Side-chain substitutions in a minibinder against a Sporomusa HNH protein

The target was an HNH endonuclease signature motif containing protein from Sporomusa.

Target sequence, possibly a single domain: MMVTPIPKTPRVSDRKTFERCKSETCEVDGSPTYGIGPHHIITRGASGPDIPENLIQLCWTCHYVKIPAGKYSQDFLFGVVGRRLRKSGEECRKAVRRAMGYAVT

Starting minibinder sequence: QKIDFDPKEFEKAVQDGDEEELMKLVQPALKNASADDIEAFWNSLLKTLGPINALIVGDFMIKVVKKKFGSQ

All structures and binding effects described here were predicted by computation, and none was measured in an experiment.

1. The first trial introduced E21K and L46I into the starting design. Binder Glu21, in helix 2, had no stable contact with the target, while Leu46, in helix 3, rested against target Tyr34. The pair was predicted to improve binding, and the variant became the template, the design on which subsequent substitutions were made. Lys21 made no stable contact either, and Ile46 still met Tyr34. Isoleucine may have fitted the aromatic ring better, or the charge reversal may have acted indirectly, but the contacts did not show which.

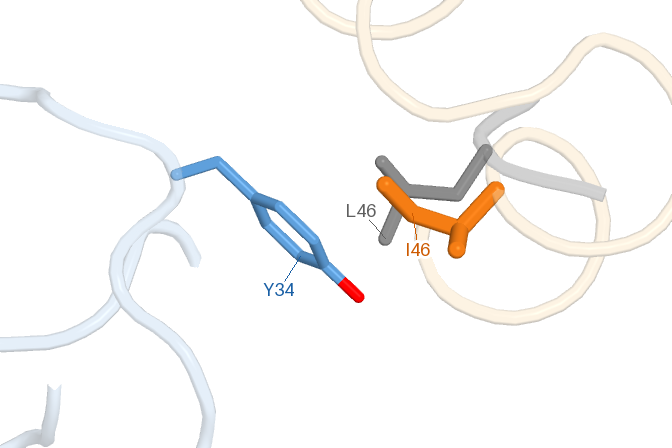
L46I beside target Tyr34, with the old side chain in gray, the new one in orange and target residues in blue. Here and below, any dashes link polar atoms that lie close in one sampled model; the text counts only contacts that most of the models share.

2. A35V and I62G were tested next. Binder Ala35, in helix 3, grazed target Val65, Ala69 and Lys71, and Ile62, in helix 4, packed against target Trp60 and Tyr64. Computed binding went down sharply. Val35 packed against target Val65, but Gly62 only brushed the two aromatic residues. Binder Glu39 lost contact with target Lys66, although Ile38 reached target Trp60, Leu55 settled on target Tyr34, and the Gly58 backbone formed a hydrogen bond to Trp60. Glycine removes a hydrophobic side chain and tends to destabilize helices, a plausible cost that these new contacts did not offset.

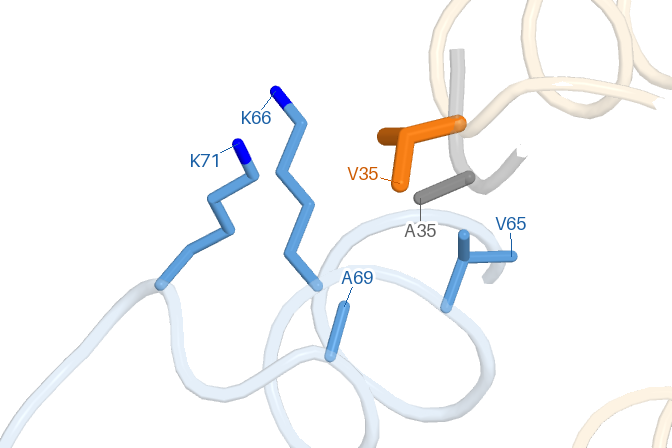
A35V with target Val65, Lys66, Ala69 and Lys71.

3. I46V shortened the binder side chain lying on target Tyr34, while L55S replaced a helix 4 leucine that lightly touched target Tyr34, Ile36 and Trp60. The variant was strongly disfavored by the calculation. Val46 still reached Tyr34, but Ser55 had no stable partner, and binder Glu39 again lost target Lys66. Together the substitutions probably left too little nonpolar surface facing this hydrophobic patch.

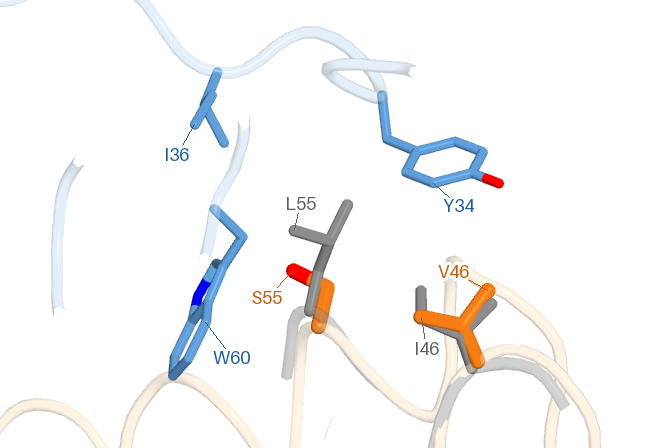
I46V and L55S with target Tyr34, Ile36 and Trp60.

4. L55F and M61L both lay in binder helix 4, where Leu55 skimmed target Tyr34, Ile36 and Trp60, and Met61 lay against Trp60. The result was expected to be a much weaker binder than the template. Phe55 packed more fully against the residues that leucine had skimmed, and Leu61 retained Trp60, so the contacts did not explain the decline. The rigid ring may have crowded the site, or branched leucine may have adapted to the tryptophan less well than flexible methionine.

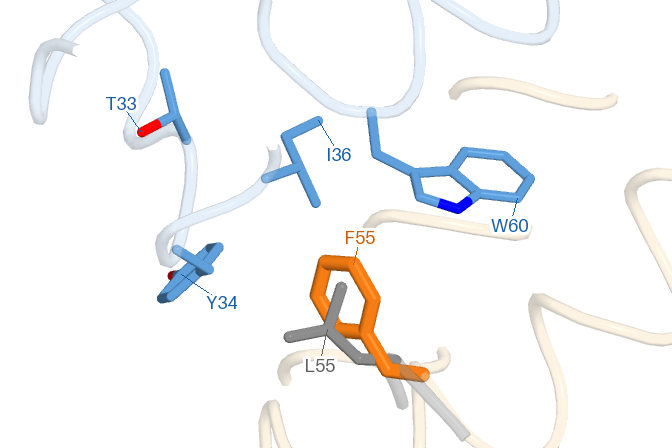
L55F with target Thr33, Tyr34, Ile36 and Trp60.

5. I38L and I46R altered two isoleucines of binder helix 3, which packed against target Val65 and Tyr34, respectively. They were predicted to impair binding severely. The variant could not be placed on the target with confidence, so its contacts were unknown. Arginine brought a long, charged side chain to a position that had made a nonpolar contact, which may have been disruptive, although the change of shape at position 38 could also have mattered.

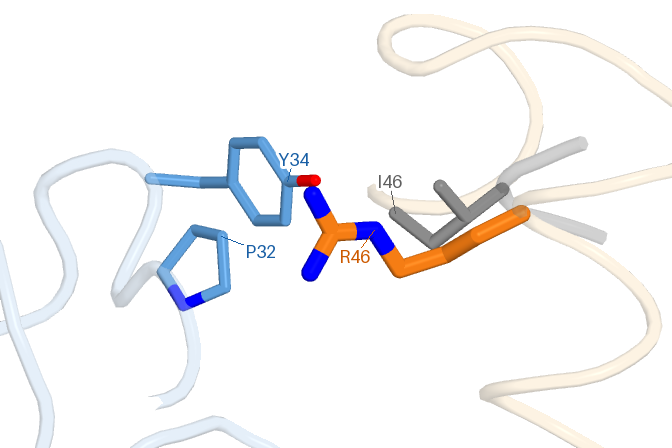
I46R near target Pro32 and Tyr34, with the variant superimposed on the template's pose.

6. This trial combined E39F with S71K. Binder Glu39, in helix 3, lay against target Thr61, Val65 and Lys66, whereas Ser71, in the C-terminal loop, had no persistent contact. Computed binding fell steeply, and no reliable arrangement of the complex emerged. Replacing an acid next to a target lysine with a bulky neutral ring would remove a favorable charge pairing. The added Lys71 could have made the binder less complementary still to that basic region.

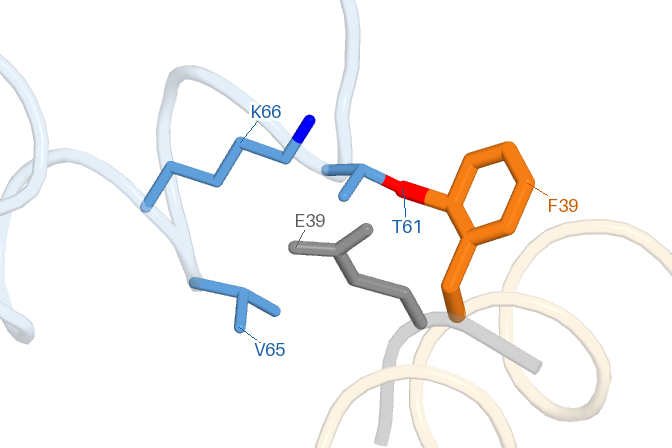
E39F with target Thr61, Val65 and Lys66.

7. W42F and F60S changed two aromatic residues of the binder. Trp42, in helix 3, packed against target Trp60 and Thr61, while Phe60, in helix 4, had no stable target contact. The calculation favored this variant, which became the new template and retained E21K and L46I. Phe42 kept the partners of the tryptophan, Ser60 remained out of contact, and binder Leu55 now packed against target Trp60. The smaller ring may have let the helices settle more closely around that residue, though an indirect effect of F60S could not be excluded.

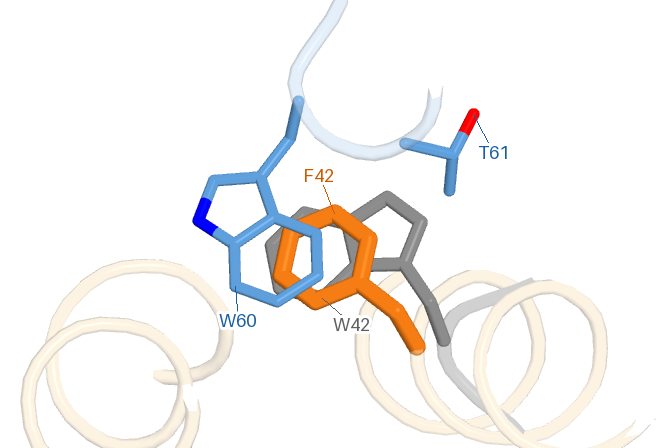
W42F with target Trp60 and Thr61.

8. I52K and K67E were made in binder helix 4, at positions without lasting contact with the target. Computed binding was essentially unchanged, and the template was kept. Neither Lys52 nor Glu67 acquired a partner, consistent with both positions lying outside the interface and accepting these charges in combination.

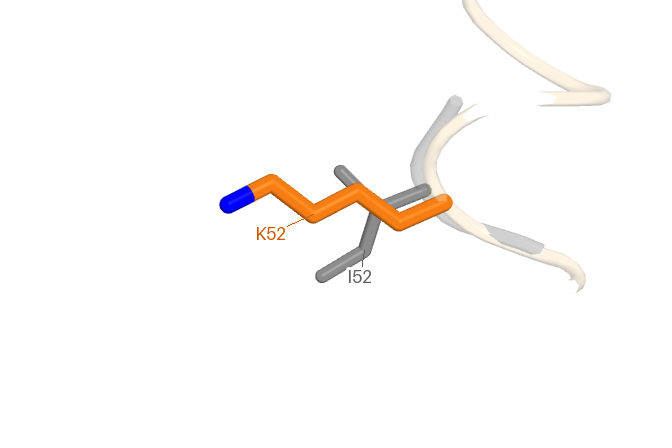
I52K, with no target residue near enough to be drawn.

9. K67E was then paired with E19K, in binder helix 2. Neither original residue engaged the target. This combination was disfavored by the calculation, although the new residues also stayed out of contact, leaving no direct explanation. Because K67E had been tolerated in trial 8, E19K was the likelier cause, perhaps through longer-range electrostatics or an effect on the binder's fold.

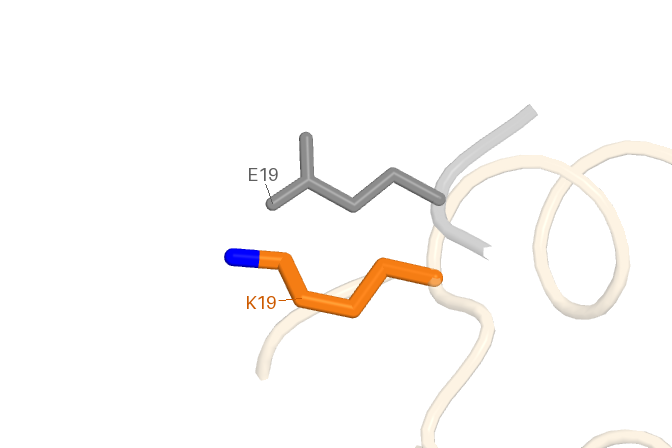
E19K, with no target residue within drawing range.

10. I46L restored the starting residue opposite target Tyr34, where Ile46 had packed, and K66R replaced a binder helix 4 lysine with no stable contact. The variant was expected to bind about as well as the template and was not adopted. Leu46 maintained the Tyr34 contact, and Arg66 just reached target Tyr64. Both substitutions conserved side-chain character, and the tyrosine appeared able to accommodate either aliphatic isomer in this setting.

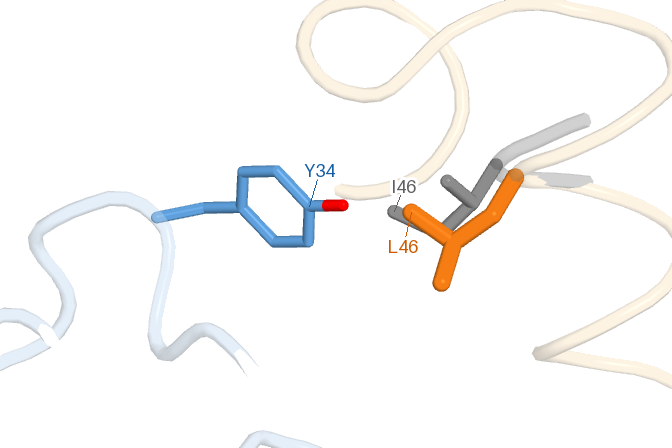
I46L with target Tyr34.

11. A35I and P51M enlarged two binder residues. Ala35 lightly touched target Val65 and Ala69, and Pro51, in helix 4, lay on target Tyr34. A large loss of binding was predicted. Ile35 pressed against target Lys66, Ala69 and Lys71, Met51 kept Tyr34, and binder Val65 met target Val65. However, binder Glu39 left target Val65 and Lys66 and approached the like-charged target Asp29, while Phe42 lost target Thr61. Extra bulk at position 35 may have displaced helix 3, although removing the proline could also have altered the geometry.

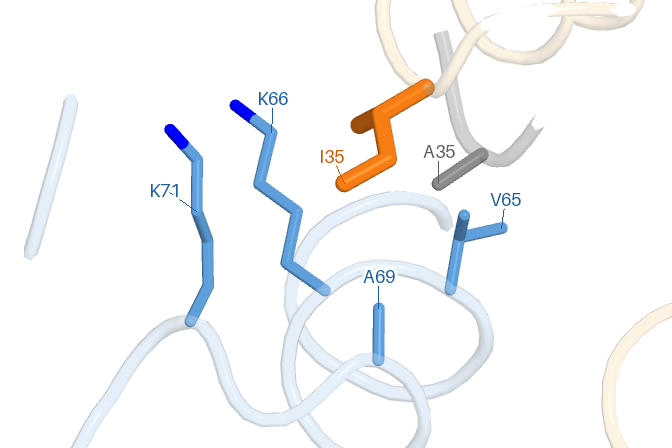
A35I with target Val65, Lys66, Ala69 and Lys71.

12. Q27K, in binder helix 2, was combined with D37E, in helix 3. Neither Gln27 nor Asp37 had a stable target contact. The calculation showed no real preference between variant and template, so the template stayed. Lys27 and Glu37 likewise found no partner, as would be expected for polar exchanges away from the interface.

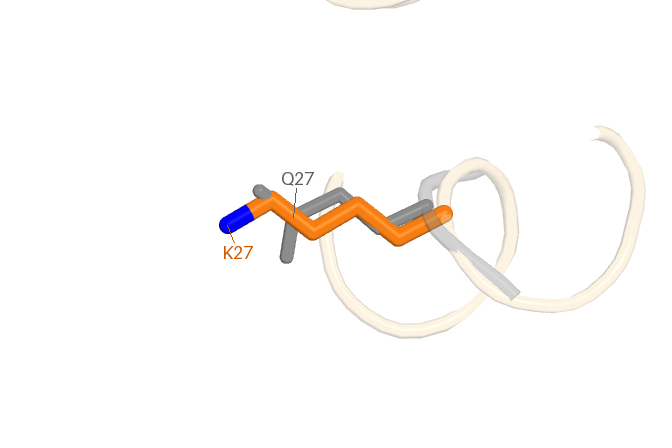
Q27K, with no target residue close enough to appear.

13. K2M, in the binder's N-terminal loop, accompanied another test of K66R. Neither lysine made a persistent contact with the target. Computed binding stayed about level, and neither substitution was carried forward. Met2 remained uninvolved, and Arg66 again grazed target Tyr64. As in trial 10, this marginal contact seemed to contribute little.

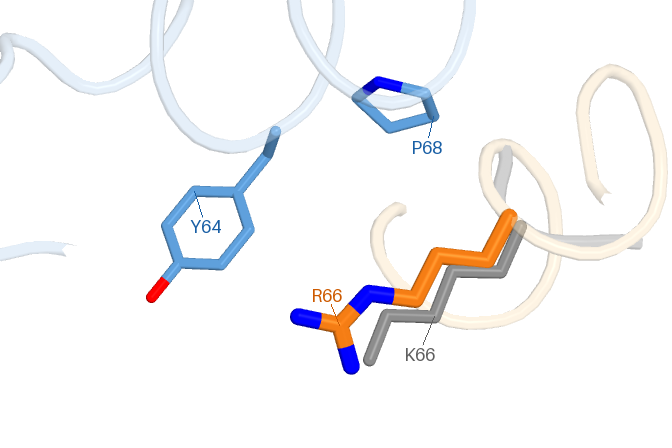
K66R with target Tyr64 and Pro68.

14. F42I and S71L were introduced together. Binder Phe42 packed against target Trp60 and Thr61, and in the current template Ser71 lay against target Pro68. The variant was expected to be a far weaker binder, and its position on the target was uncertain. Both tryptophan and phenylalanine had supported a defined interface at position 42, suggesting that isoleucine lacked the reach or flat surface needed beside Trp60. The larger residue at position 71 may have shared responsibility.

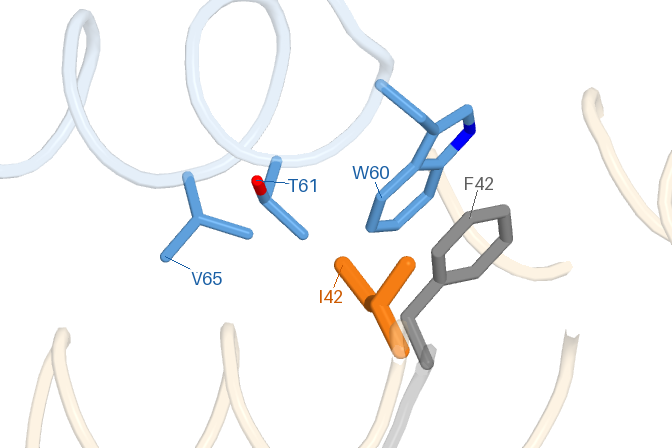
F42I near target Trp60, Thr61 and Val65, with the variant superimposed on the template's pose.

15. A35E and F69M acted on the same region of the target. Binder Ala35 brushed target Val65 and Ala69, while Phe69, in helix 4, covered target Pro68 and Ala69. The calculation disfavored the pair heavily and gave no dependable binding geometry. Glutamate may have been too large or too polar for its site, and methionine would have given up the face-on packing that aromatic rings often make with proline.

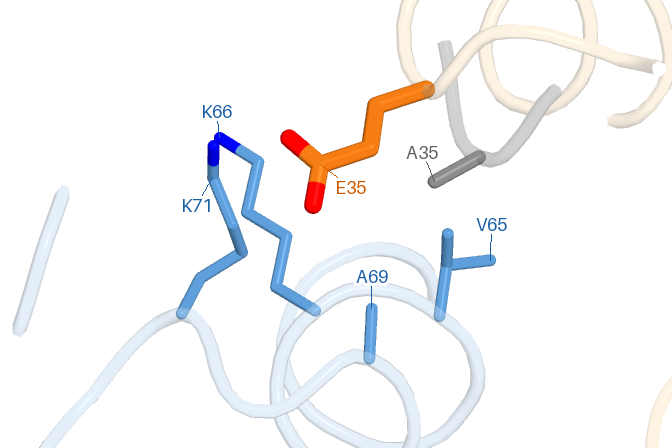
A35E with target Val65, Lys66, Ala69 and Lys71.

16. I62T and S71A replaced binder Ile62, which lay against target Trp60 and Tyr64, and Ser71, which met target Pro68. Computed binding went down. Thr62 and Ala71 kept those partners, but the salt bridge between binder Glu39 and target Lys66 was lost. Threonine is smaller and more polar than isoleucine and probably suited the aromatic pair less well, in line with the larger decline that accompanied glycine in trial 2.

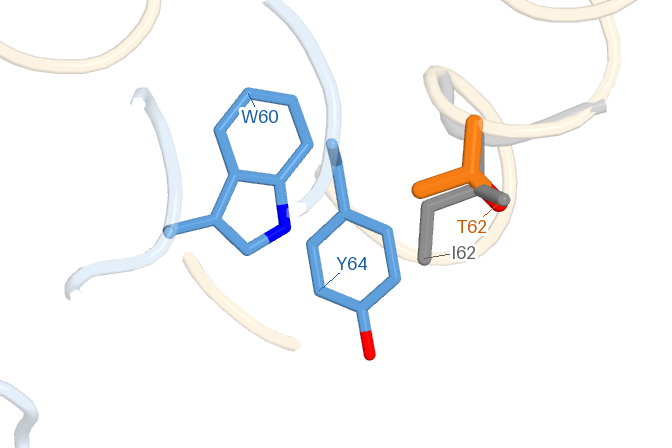
I62T with target Trp60 and Tyr64.

17. Q1N changed the binder's N-terminal residue, which had no stable target contact, and I46L again replaced the isoleucine on target Tyr34. The pair was predicted to impair binding and was not retained. Asn1 stayed out of contact and Leu46 still packed against Tyr34, so the contacts offered no explanation. Trials 1 and 17 were compatible with a preference for isoleucine, but the neutral result of trial 10 left it uncertain.

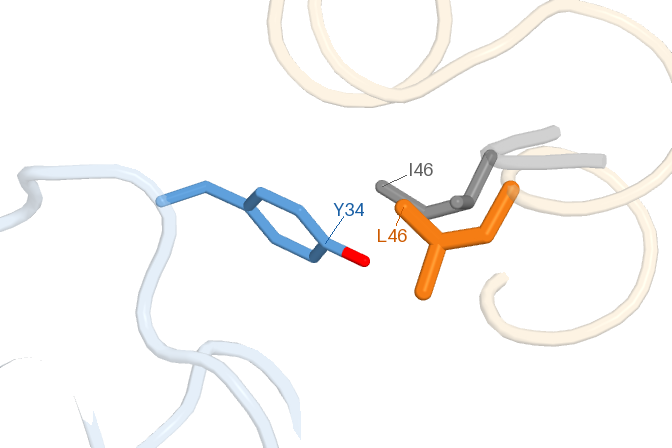
I46L beside target Tyr34.

The best design overall was the template from trial 7, carrying E21K, W42F, L46I and F60S. It was predicted to bind much more strongly than the starting design, with a confidently modelled interface.

Final sequence: QKIDFDPKEFEKAVQDGDEEKLMKLVQPALKNASADDIEAFFNSLIKTLGPINALIVGDSMIKVVKKKFGSQ

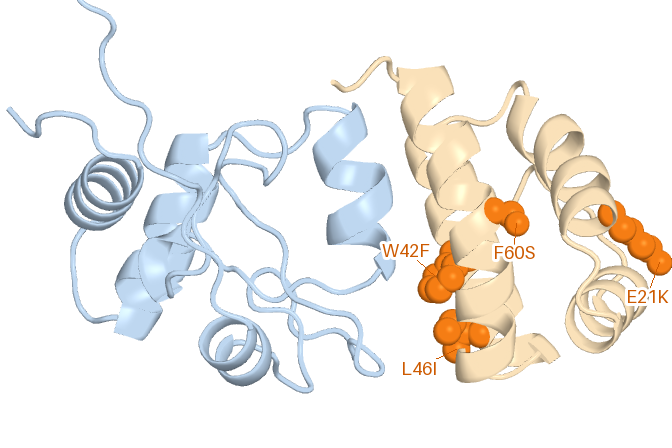
The final complex, with the target in pale blue, the binder in pale orange and side chains differing from the start as orange spheres.

Because substitutions came in pairs, preferences at individual positions remained inferences. The predictions favored a largely hydrophobic face on binder helices 3 and 4, centered on target Trp60. Around that residue they favored an aromatic ring at binder position 42, with phenylalanine in the best design, and the nonpolar side chains Leu55, Met61 and Ile62, the last also covering target Tyr64. On the target's loop, Tyr34 was met by binder Pro51 and by isoleucine, or possibly leucine, at position 46, while Ile36 was met by Leu55. Binder Ile38 covered target Val65, and Phe69 covered target Pro68 and Ala69, with binder Val65 and Ser71 also against the proline. An acidic residue at binder position 39 supplied the salt bridge to target Lys66.

The predictions argued against enlarging binder Ala35, replacing Glu39 or the rings at positions 42 and 69, placing a charge at position 46, or putting small or polar residues at positions 55 and 62. Additional bulk was no remedy, since variants with fuller packing at positions 35 or 55 were also disfavored. Changes away from the interface were often neutral, though not always. Overall, the calculations favored closely sized nonpolar side chains around the target's aromatic residues, with the neighboring charge pair preserved.